# Changing a nanobody against a biotin carboxyl carrier protein

A strand glutamate, set among isoleucine and valine side chains, brings a negative charge to a hydrophobic patch on our target, the biotin carboxyl carrier protein subunit of acetyl-CoA carboxylase from an Actinomycetes bacterium. All structures and shifts in binding here are computed, not measured.

Target sequence: MHAIRAGSPATVIELLVDEGQMVAELDALVILDSSNGEVVVITEVPGVVREIHVEPGSSVTEGSLIALIDES

Starting nanobody: QVQLQESGGGLVQAGGSLRLSCAASGRTSGVKSIGWFRKAPGKEREFVAAILLSFDIAYYADSVKGRFAFSRDNAKNTVYLQMNSLKPEDTAVYYCVAADRYNPRKAVGEDYAYWGQGTQVTVSS

Predicted starting complex, target first:
């Protein structure tokens, strides 16, 4: 399992993937609204999205778990 | 209002390629993504691919990953979908969609999206 975590405080705007979805390295997972504007969270590894731990409207801080990728 | 005009559909043999075009015009300032859905007889509309305009990042349905590729020409306000290794299962009417959301899968219906008229893609076995 590879954990994808938020890098700074933000509010989740949209999810771009569902649990069970296959993703490639650098695929977009989530759009966040941070103090410096909207940012995209990507996966660093290819695999299957095993768990999503946020939803639109969620608040996150640095280190907050966003998703778990079952790395292929 | 956003107007979308698709082109590039047609008949092709399995294993062949087509390139779809979608030209956008009108008030595009609120549009966050442009993408493609397809509708085959007896099936619900299916997400195919989209590009996140602010980030210039494309993403694809699992069924087309590795076979379809997005590109765009910002000077012409046009996106392209290159479709390779086509299969009979890819037969459908392909609709260009412009959405005021990043995830056009969630823009179902008329509230969040502008739809083109569709272009037929037929893949013979």
């Amino acid at each position: 399992m590879h954990a994808i975590r938020a890098g700074s405080p933000a509010t989740v705007i949209e999810l771009l993937v569902d649990e069970g979805q296959m993703v490639a390295e650098l695929d977009a997972l989530v759009i966040l609204d941070s103090s410096n504007g909207e940012v995209v969270v990507i996966t660093e590894v290819p695999g299957v999205v095993r768990e999503i731990h946020v939803e639109p409207g969620s608040s996150v801080t640095e280190g907050s778990l966003i998703a778990l990728i079952d790395e292929s | 209002q956003v107007q979308l005009q698709e082109s590039g559909g047609g008949l092709v043999q399995a294993g062949g390629s087509l390139r779809l075009s979608c030209a956008a015009s009108g008030r595009t300032s609120g549009v966050k993504s442009i993408g493609w859905f397809r509708k085959a007889p007896g099936k619900e509309r299916e997400f195919v691919a989209a590009i996140l305009l602010s980030f210039d990042i494309a993403y694809y349905a699992d069924s087309v990953k590795g076979r379809f590729a997005f590109s765009r020409d910002n000077a012409k306000n046009t996106v392209y979908l290159q479709m390779n290794s086509l299969k009979p299962e890819d037969t459908a009417v392909y609709y260009c969609v412009a959405a005021d959301r990043y995830n056009p899968r969630k823009a179902v219906g008329e509230d969040y999206a502008y739809w083109g008229q569709g272009t037929q893609v037929t893949v013979s076995s």

Numbering runs sequentially along each chain, without an antibody scheme, and every change is in the binder. That target glutamate, Glu38, initially meets all three binding loops, through Lys32 in CDR1, Phe55 in CDR2 and Tyr102 in CDR3. CDR3 also runs along target residues 14 to 16, while framework Asp62 and Lys65 reach target Met22.

1. Pro104Ile replaces a CDR3 proline that has no lasting contact with the target. Compared with the starting design, the variant's predicted affinity is much higher, and it becomes the running best. Ile104 makes no lasting contact either, but binder Leu52 now rests against target Leu16. The benefit may be indirect, with the loop settling differently once freed from proline's ring.

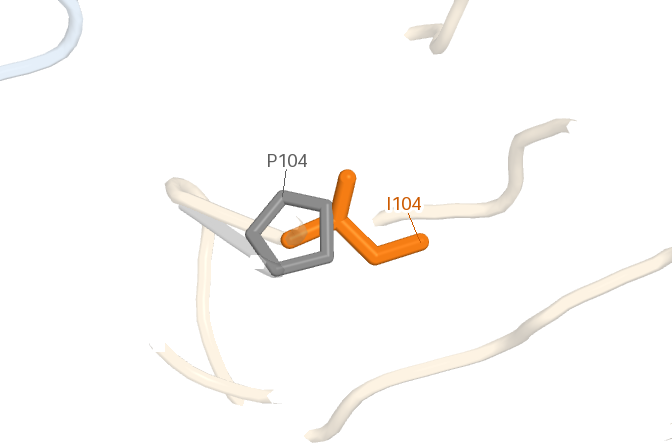
Pro104Ile, with the old side chain gray and the new one orange; target residues, blue in close-ups, are too distant to appear here. Each close-up shows one of several predicted models, with close polar atoms joined by dashes; a bond that most other predictions lack is treated as absent in the text.

2. Phe55Leu removes a CDR2 ring that lies against target Ile31, Glu38, Val39 and Val40. Against the running best, this candidate shows a large predicted loss of affinity. Leucine touches only Ile31, and the binder loses both Lys32's salt bridge to Glu38 and Leu52's contact with Leu16. Hydrophobicity alone appears insufficient.

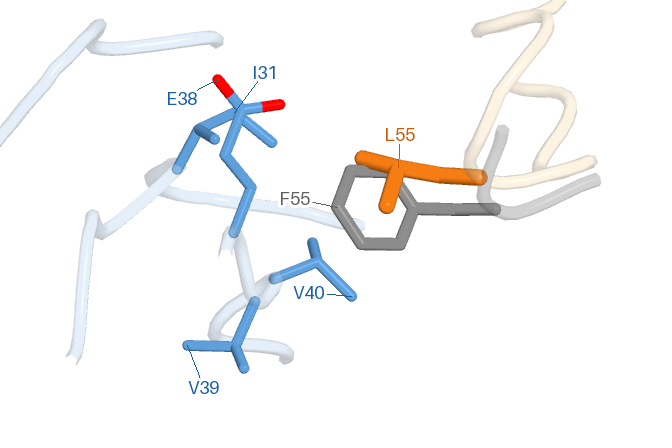
Phe55Leu beside target Ile31, Glu38, Val39 and Val40.

3. Phe55Val puts a short, branched side chain where the ring covers that same patch. Modelled binding gets much worse. Valine reaches target Glu38 and Val40 but misses Ile31 and Val39. Nearby contacts rearrange, and a new hydrogen bond from binder Ser54 to Glu38 apparently cannot make up for the lost coverage.

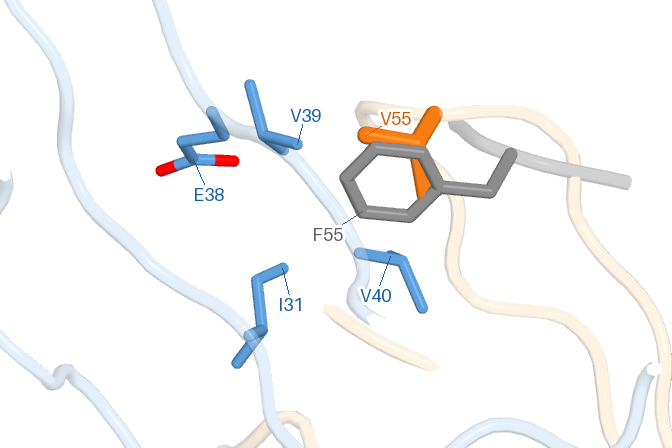
Phe55Val beside target Ile31, Glu38, Val39 and Val40.

4. Phe55Ser exchanges the ring on that patch for a small hydroxyl-bearing group. The variant is predicted to underperform the running best by a wide margin. No reliable bound arrangement emerges, plausibly because serine offers the target's isoleucine and valines so little nonpolar surface.

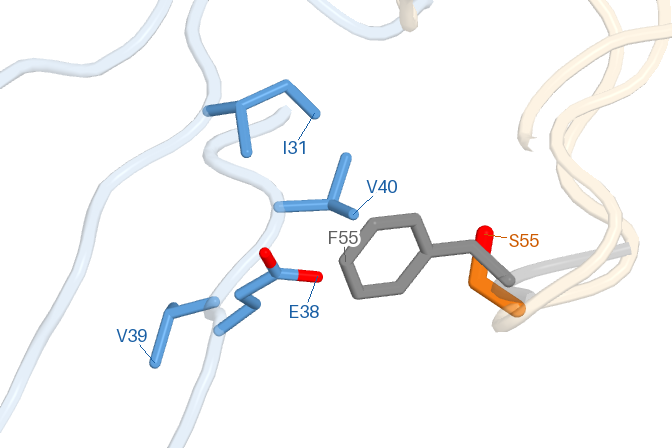
Phe55Ser with target Ile31, Glu38, Val39 and Val40.

5. Phe55Lys introduces a positive charge where the ring meets target Glu38 and its hydrophobic neighbours. Computed affinity is far below that of the running best. The binder cannot be placed with confidence. Although lysine could in principle pair with glutamate, a flexible, charged chain seems a poor substitute for a flat ring.

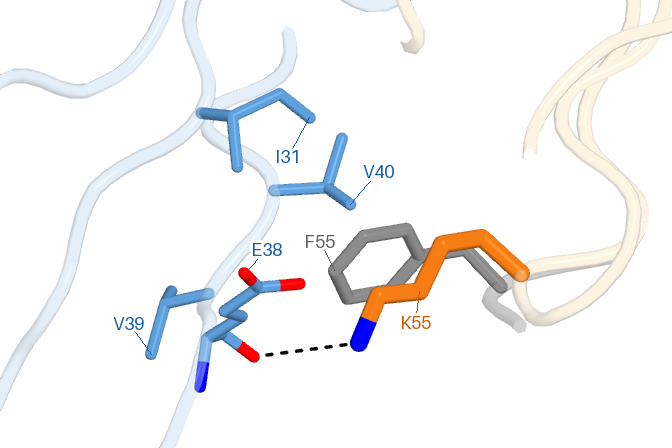
Phe55Lys with target Ile31, Glu38, Val39 and Val40.

6. Tyr102Ile alters a CDR3 residue that presses against target Glu14, Ile31 and Glu38, hydrogen-bonding to Glu38 and, through its backbone, to Glu14. The binder carrying it shows a steep drop in predicted affinity. Its position on the target becomes uncertain, probably because isoleucine supplies neither tyrosine's reach nor its hydroxyl.

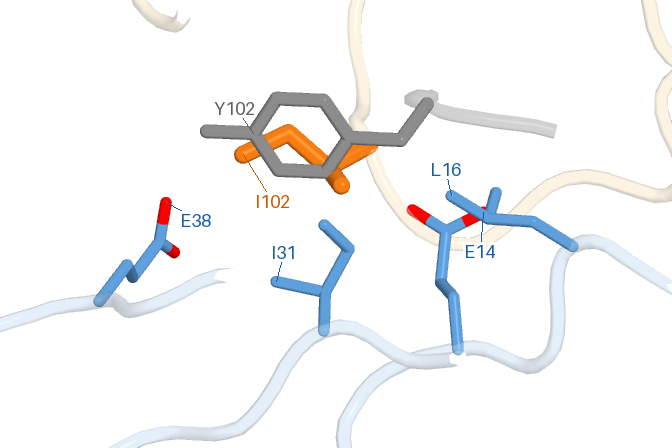
Tyr102Ile laid onto the earlier design's pose, with target Glu14, Leu16, Ile31 and Glu38.

7. Val108Pro changes a CDR3 residue with no persistent target contact. Here, predicted binding gets better, and the running best now carries both Ile104 and Pro108. Proline gains no contact, and binder Lys32 loses its salt bridge to target Glu38, so the contacts do not explain the gain. Proline restricts backbone rotation and might steady a useful loop shape.

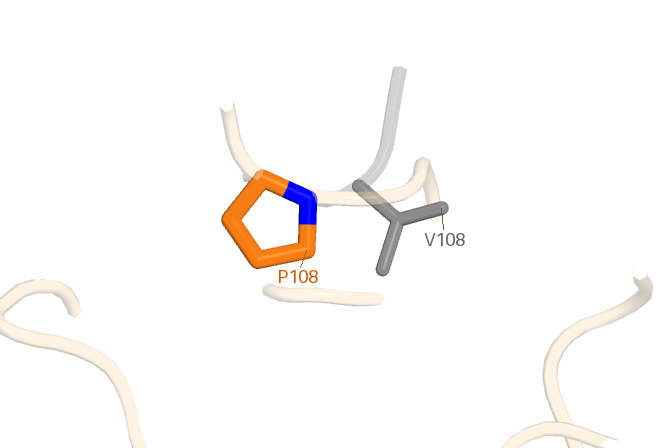
Val108Pro, with no target residue near enough to draw.

8. Phe55Leu returns, now alongside Pro108, replacing a ring that still spans target Ile31 and residues 38 to 40. Its modelled binding falls far short of the running best. Leucine keeps that patch except for Val39, and binder Lys106 gains a salt bridge to target Asp18. However, binder Leu52 and Arg105 lose contacts with target Leu16, and Lys65 loses its hydrogen bond to target Met22. Fitting the smaller side chain may shift the whole nanobody.

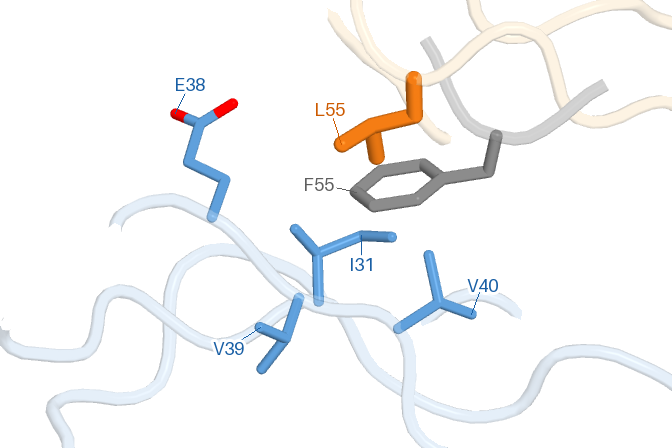
Phe55Leu near target Ile31, Glu38, Val39 and Val40.

9. Phe55Tyr adds only a hydroxyl to the ring covering this patch. The variant's expected affinity is much lower than that of the running best. Tyrosine touches target Ile31 and Val40 and hydrogen-bonds to Glu38, but it misses Val39, and neither it nor binder Tyr102 now packs against Glu38. The new bond seems to cost more in fit than it returns.

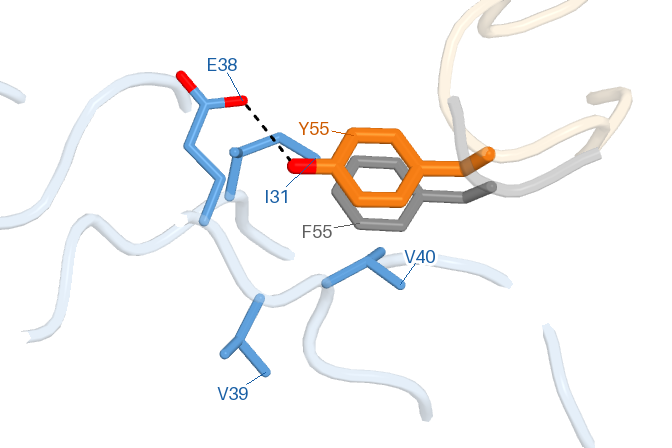
Phe55Tyr near target Ile31, Glu38, Val39 and Val40.

10. Gly30Ser adds a small side chain at a CDR1 position with no stable target contact. Relative to the running best, the candidate shows essentially no change in predicted affinity, and glycine stays. Serine finds no partner either, which likely explains the indifference.

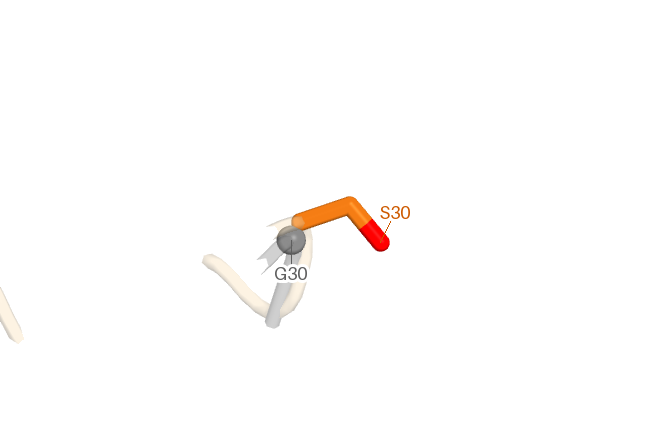
Gly30Ser, with no target residue close enough to show.

11. Phe55Pro swaps the aromatic group over target Ile31 and residues 38 to 40 for a ring closed onto the backbone. Computed binding worsens sharply. There is no trustworthy pose to inspect; proline probably leaves the patch uncovered and may also distort CDR2.

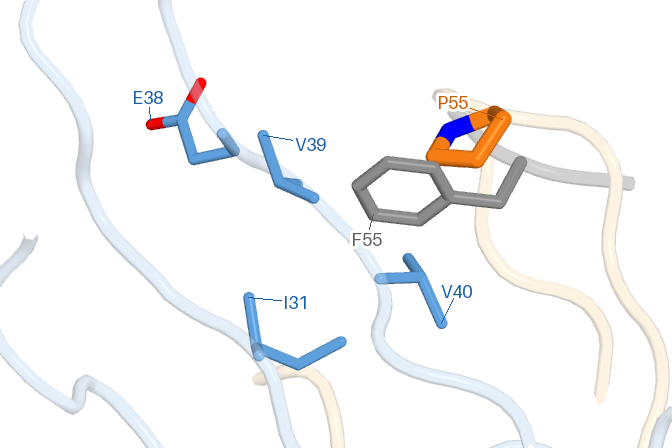
Phe55Pro alongside target Ile31, Glu38, Val39 and Val40.

12. Tyr102Gly deletes the side chain that bridges target Glu14, Ile31 and Glu38. In the prediction, this variant greatly underperforms the running best. No dependable complex results. Glycine could still offer a backbone hydrogen bond, but the ring presumably helps hold that backbone in place.

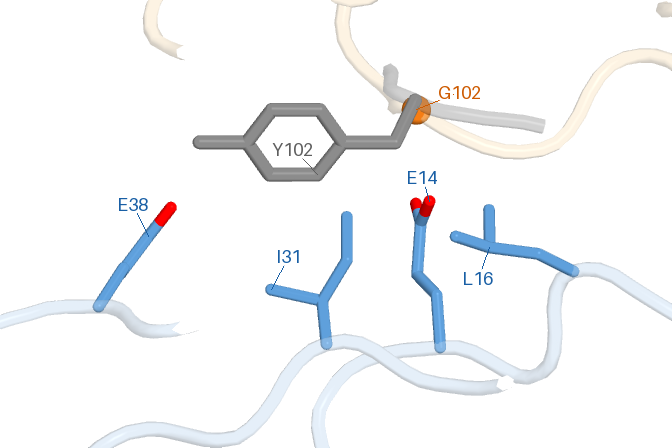
Tyr102Gly with target Glu14, Leu16, Ile31 and Glu38.

13. Leu52Tyr enlarges the CDR2 residue resting on target Leu16. Compared with the running best, modelled affinity is far lower. Tyrosine keeps Leu16 and adds target Ala28, but binder Lys65 loses its hydrogen bond to the backbone of target Met22. The extra bulk may nudge the framework away, so an added contact need not help.

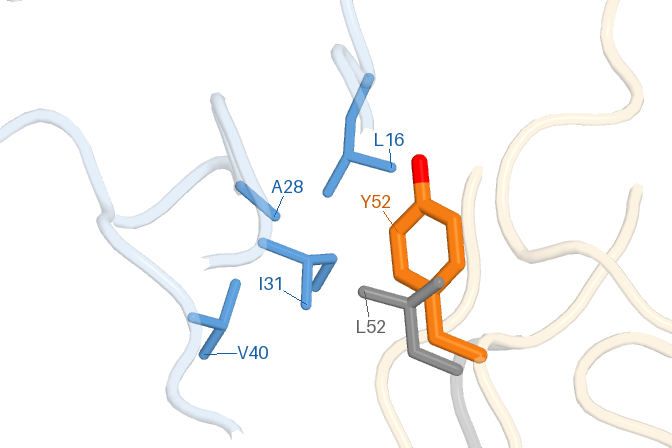
Leu52Tyr among target Leu16, Ala28, Ile31 and Val40.

14. Ile57Ser shrinks a CDR2 side chain that only grazes target Ala28, Val40 and Ile42. The binder carrying it shows a large loss of computed affinity. Serine makes no sustained contact. Light as its touch is, isoleucine may shield this hydrophobic edge from water or support its own loop.

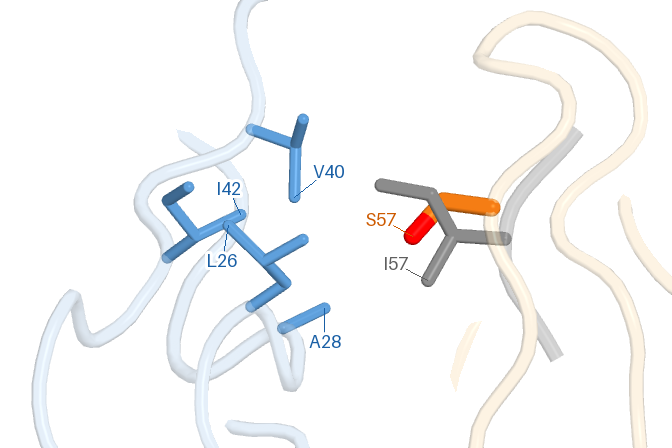
Ile57Ser near target Leu26, Ala28, Val40 and Ile42.

15. Arg101Lys keeps the positive charge at a CDR3 position that brushes target Glu14. Predicted binding stays about where it was, and arginine is retained. Lysine makes the same glancing contact, suggesting that arginine's particular shape matters little.

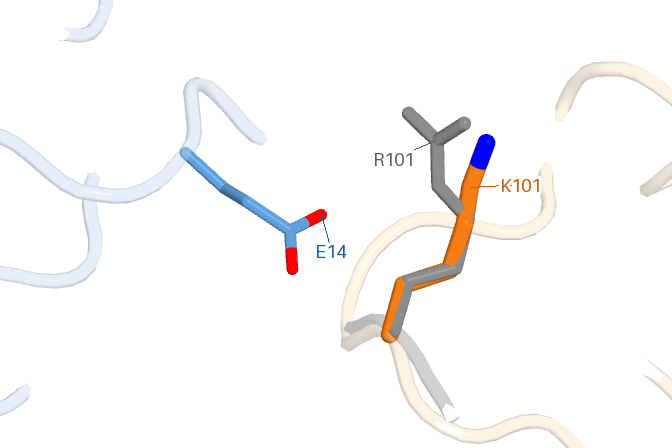
Arg101Lys beside target Glu14.

16. Arg105Tyr replaces a CDR3 arginine that, in the running best, hydrogen-bonds to the backbone of target Leu16. The variant's expected binding trails far behind. Tyrosine merely skims target Asp18, and although binder Lys106 forms a salt bridge with that aspartate, it apparently cannot replace arginine's hold on the backbone.

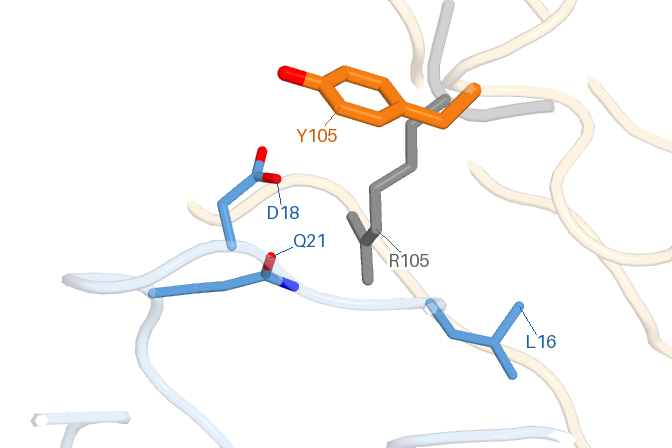
Arg105Tyr with target Leu16, Asp18 and Gln21.

17. Asn103Met changes a CDR3 residue that leans on target Leu16, hydrogen-bonds to the backbone of target Leu15, and bonds through its own backbone to Glu14. Predicted affinity is much lower than for the running best. The binding geometry is left unresolved. Methionine is longer and lacks the side-chain amide, so it probably disrupts this close pairing with the target strand.

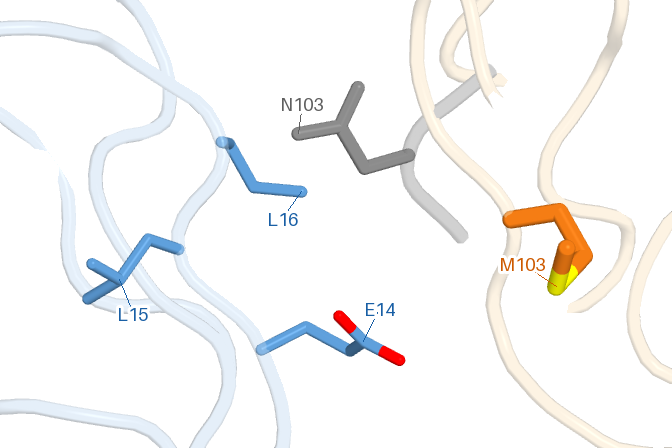
Asn103Met with target Glu14, Leu15 and Leu16.

18. Arg101His puts a mostly neutral ring where arginine lightly meets target Glu14. The candidate shows little or no change in modelled affinity and is not carried forward. Histidine likewise only brushes Glu14. Binder Lys32 regains its salt bridge to target Glu38, which again seems to count for little.

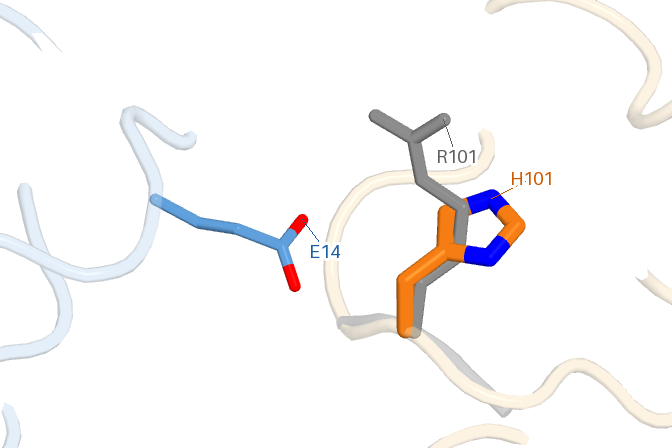
Arg101His beside target Glu14.

19. Tyr102Leu offers a branched hydrocarbon in place of the ring against target Glu14, Ile31 and Glu38. With this change, computed binding gets far worse. As with isoleucine and glycine, no convincing pose emerges. The site seems to need tyrosine's ring, its hydroxyl or both, and these variants cannot separate them.

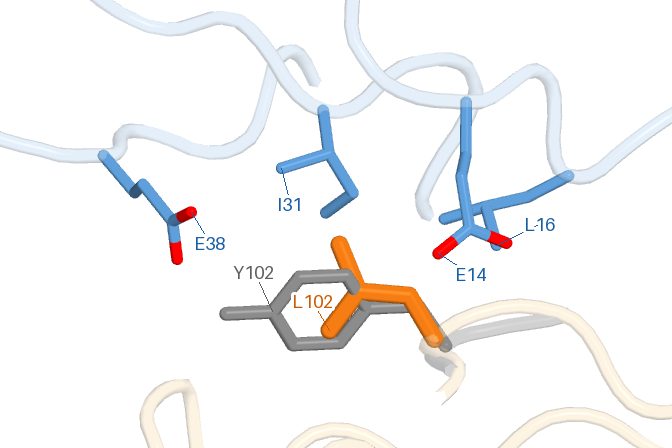
Tyr102Leu laid onto the earlier design's pose, with target Glu14, Leu16, Ile31 and Glu38.

The best design overall is candidate 7, which combines Pro104Ile and Val108Pro. It has a confidently modelled interface and is predicted to bind far better than the starting nanobody.

Final sequence: QVQLQESGGGLVQAGGSLRLSCAASGRTSGVKSIGWFRKAPGKEREFVAAILLSFDIAYYADSVKGRFAFSRDNAKNTVYLQMNSLKPEDTAVYYCVAADRYNIRKAPGEDYAYWGQGTQVTVSS

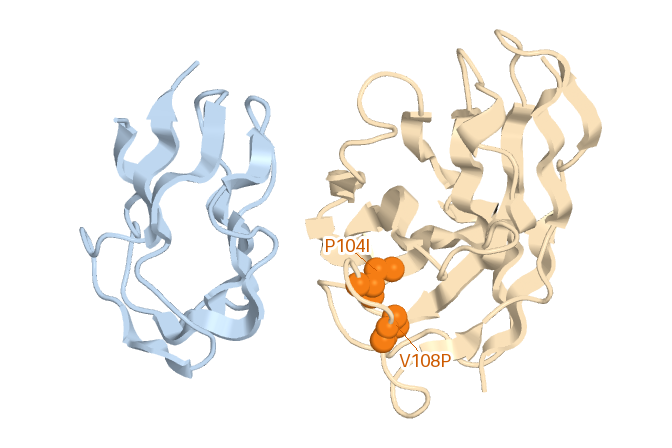
The final complex, with the target pale blue, the binder pale orange and the changed side chains, Ile104 and Pro108, as orange spheres.

For this target, the predictions favor a pair of aromatic residues around its Ile31 and Glu38. Binder Phe55 extends over target Val39 and Val40, while Tyr102 hydrogen-bonds to Glu38 and reaches Glu14. They also favor side chains that hydrogen-bond to the target backbone, with Asn103 at Leu15, Arg105 at Leu16 and probably the untested Lys65 at Met22. Medium-sized hydrophobic residues suit binder positions 52 and 57.

The changes to avoid are aliphatic, polar or charged replacements for Phe55, even tyrosine, along with losing the tyrosine at 102, adding bulk at 52, shrinking 57 to a polar residue, or giving up the side-chain hydrogen bonds at 103 and 105. Positions 30 and 101 tolerate the changes tried. The predicted gains come from Ile104 and Pro108, which have no lasting target contact and may instead shape CDR3 for the residues that do.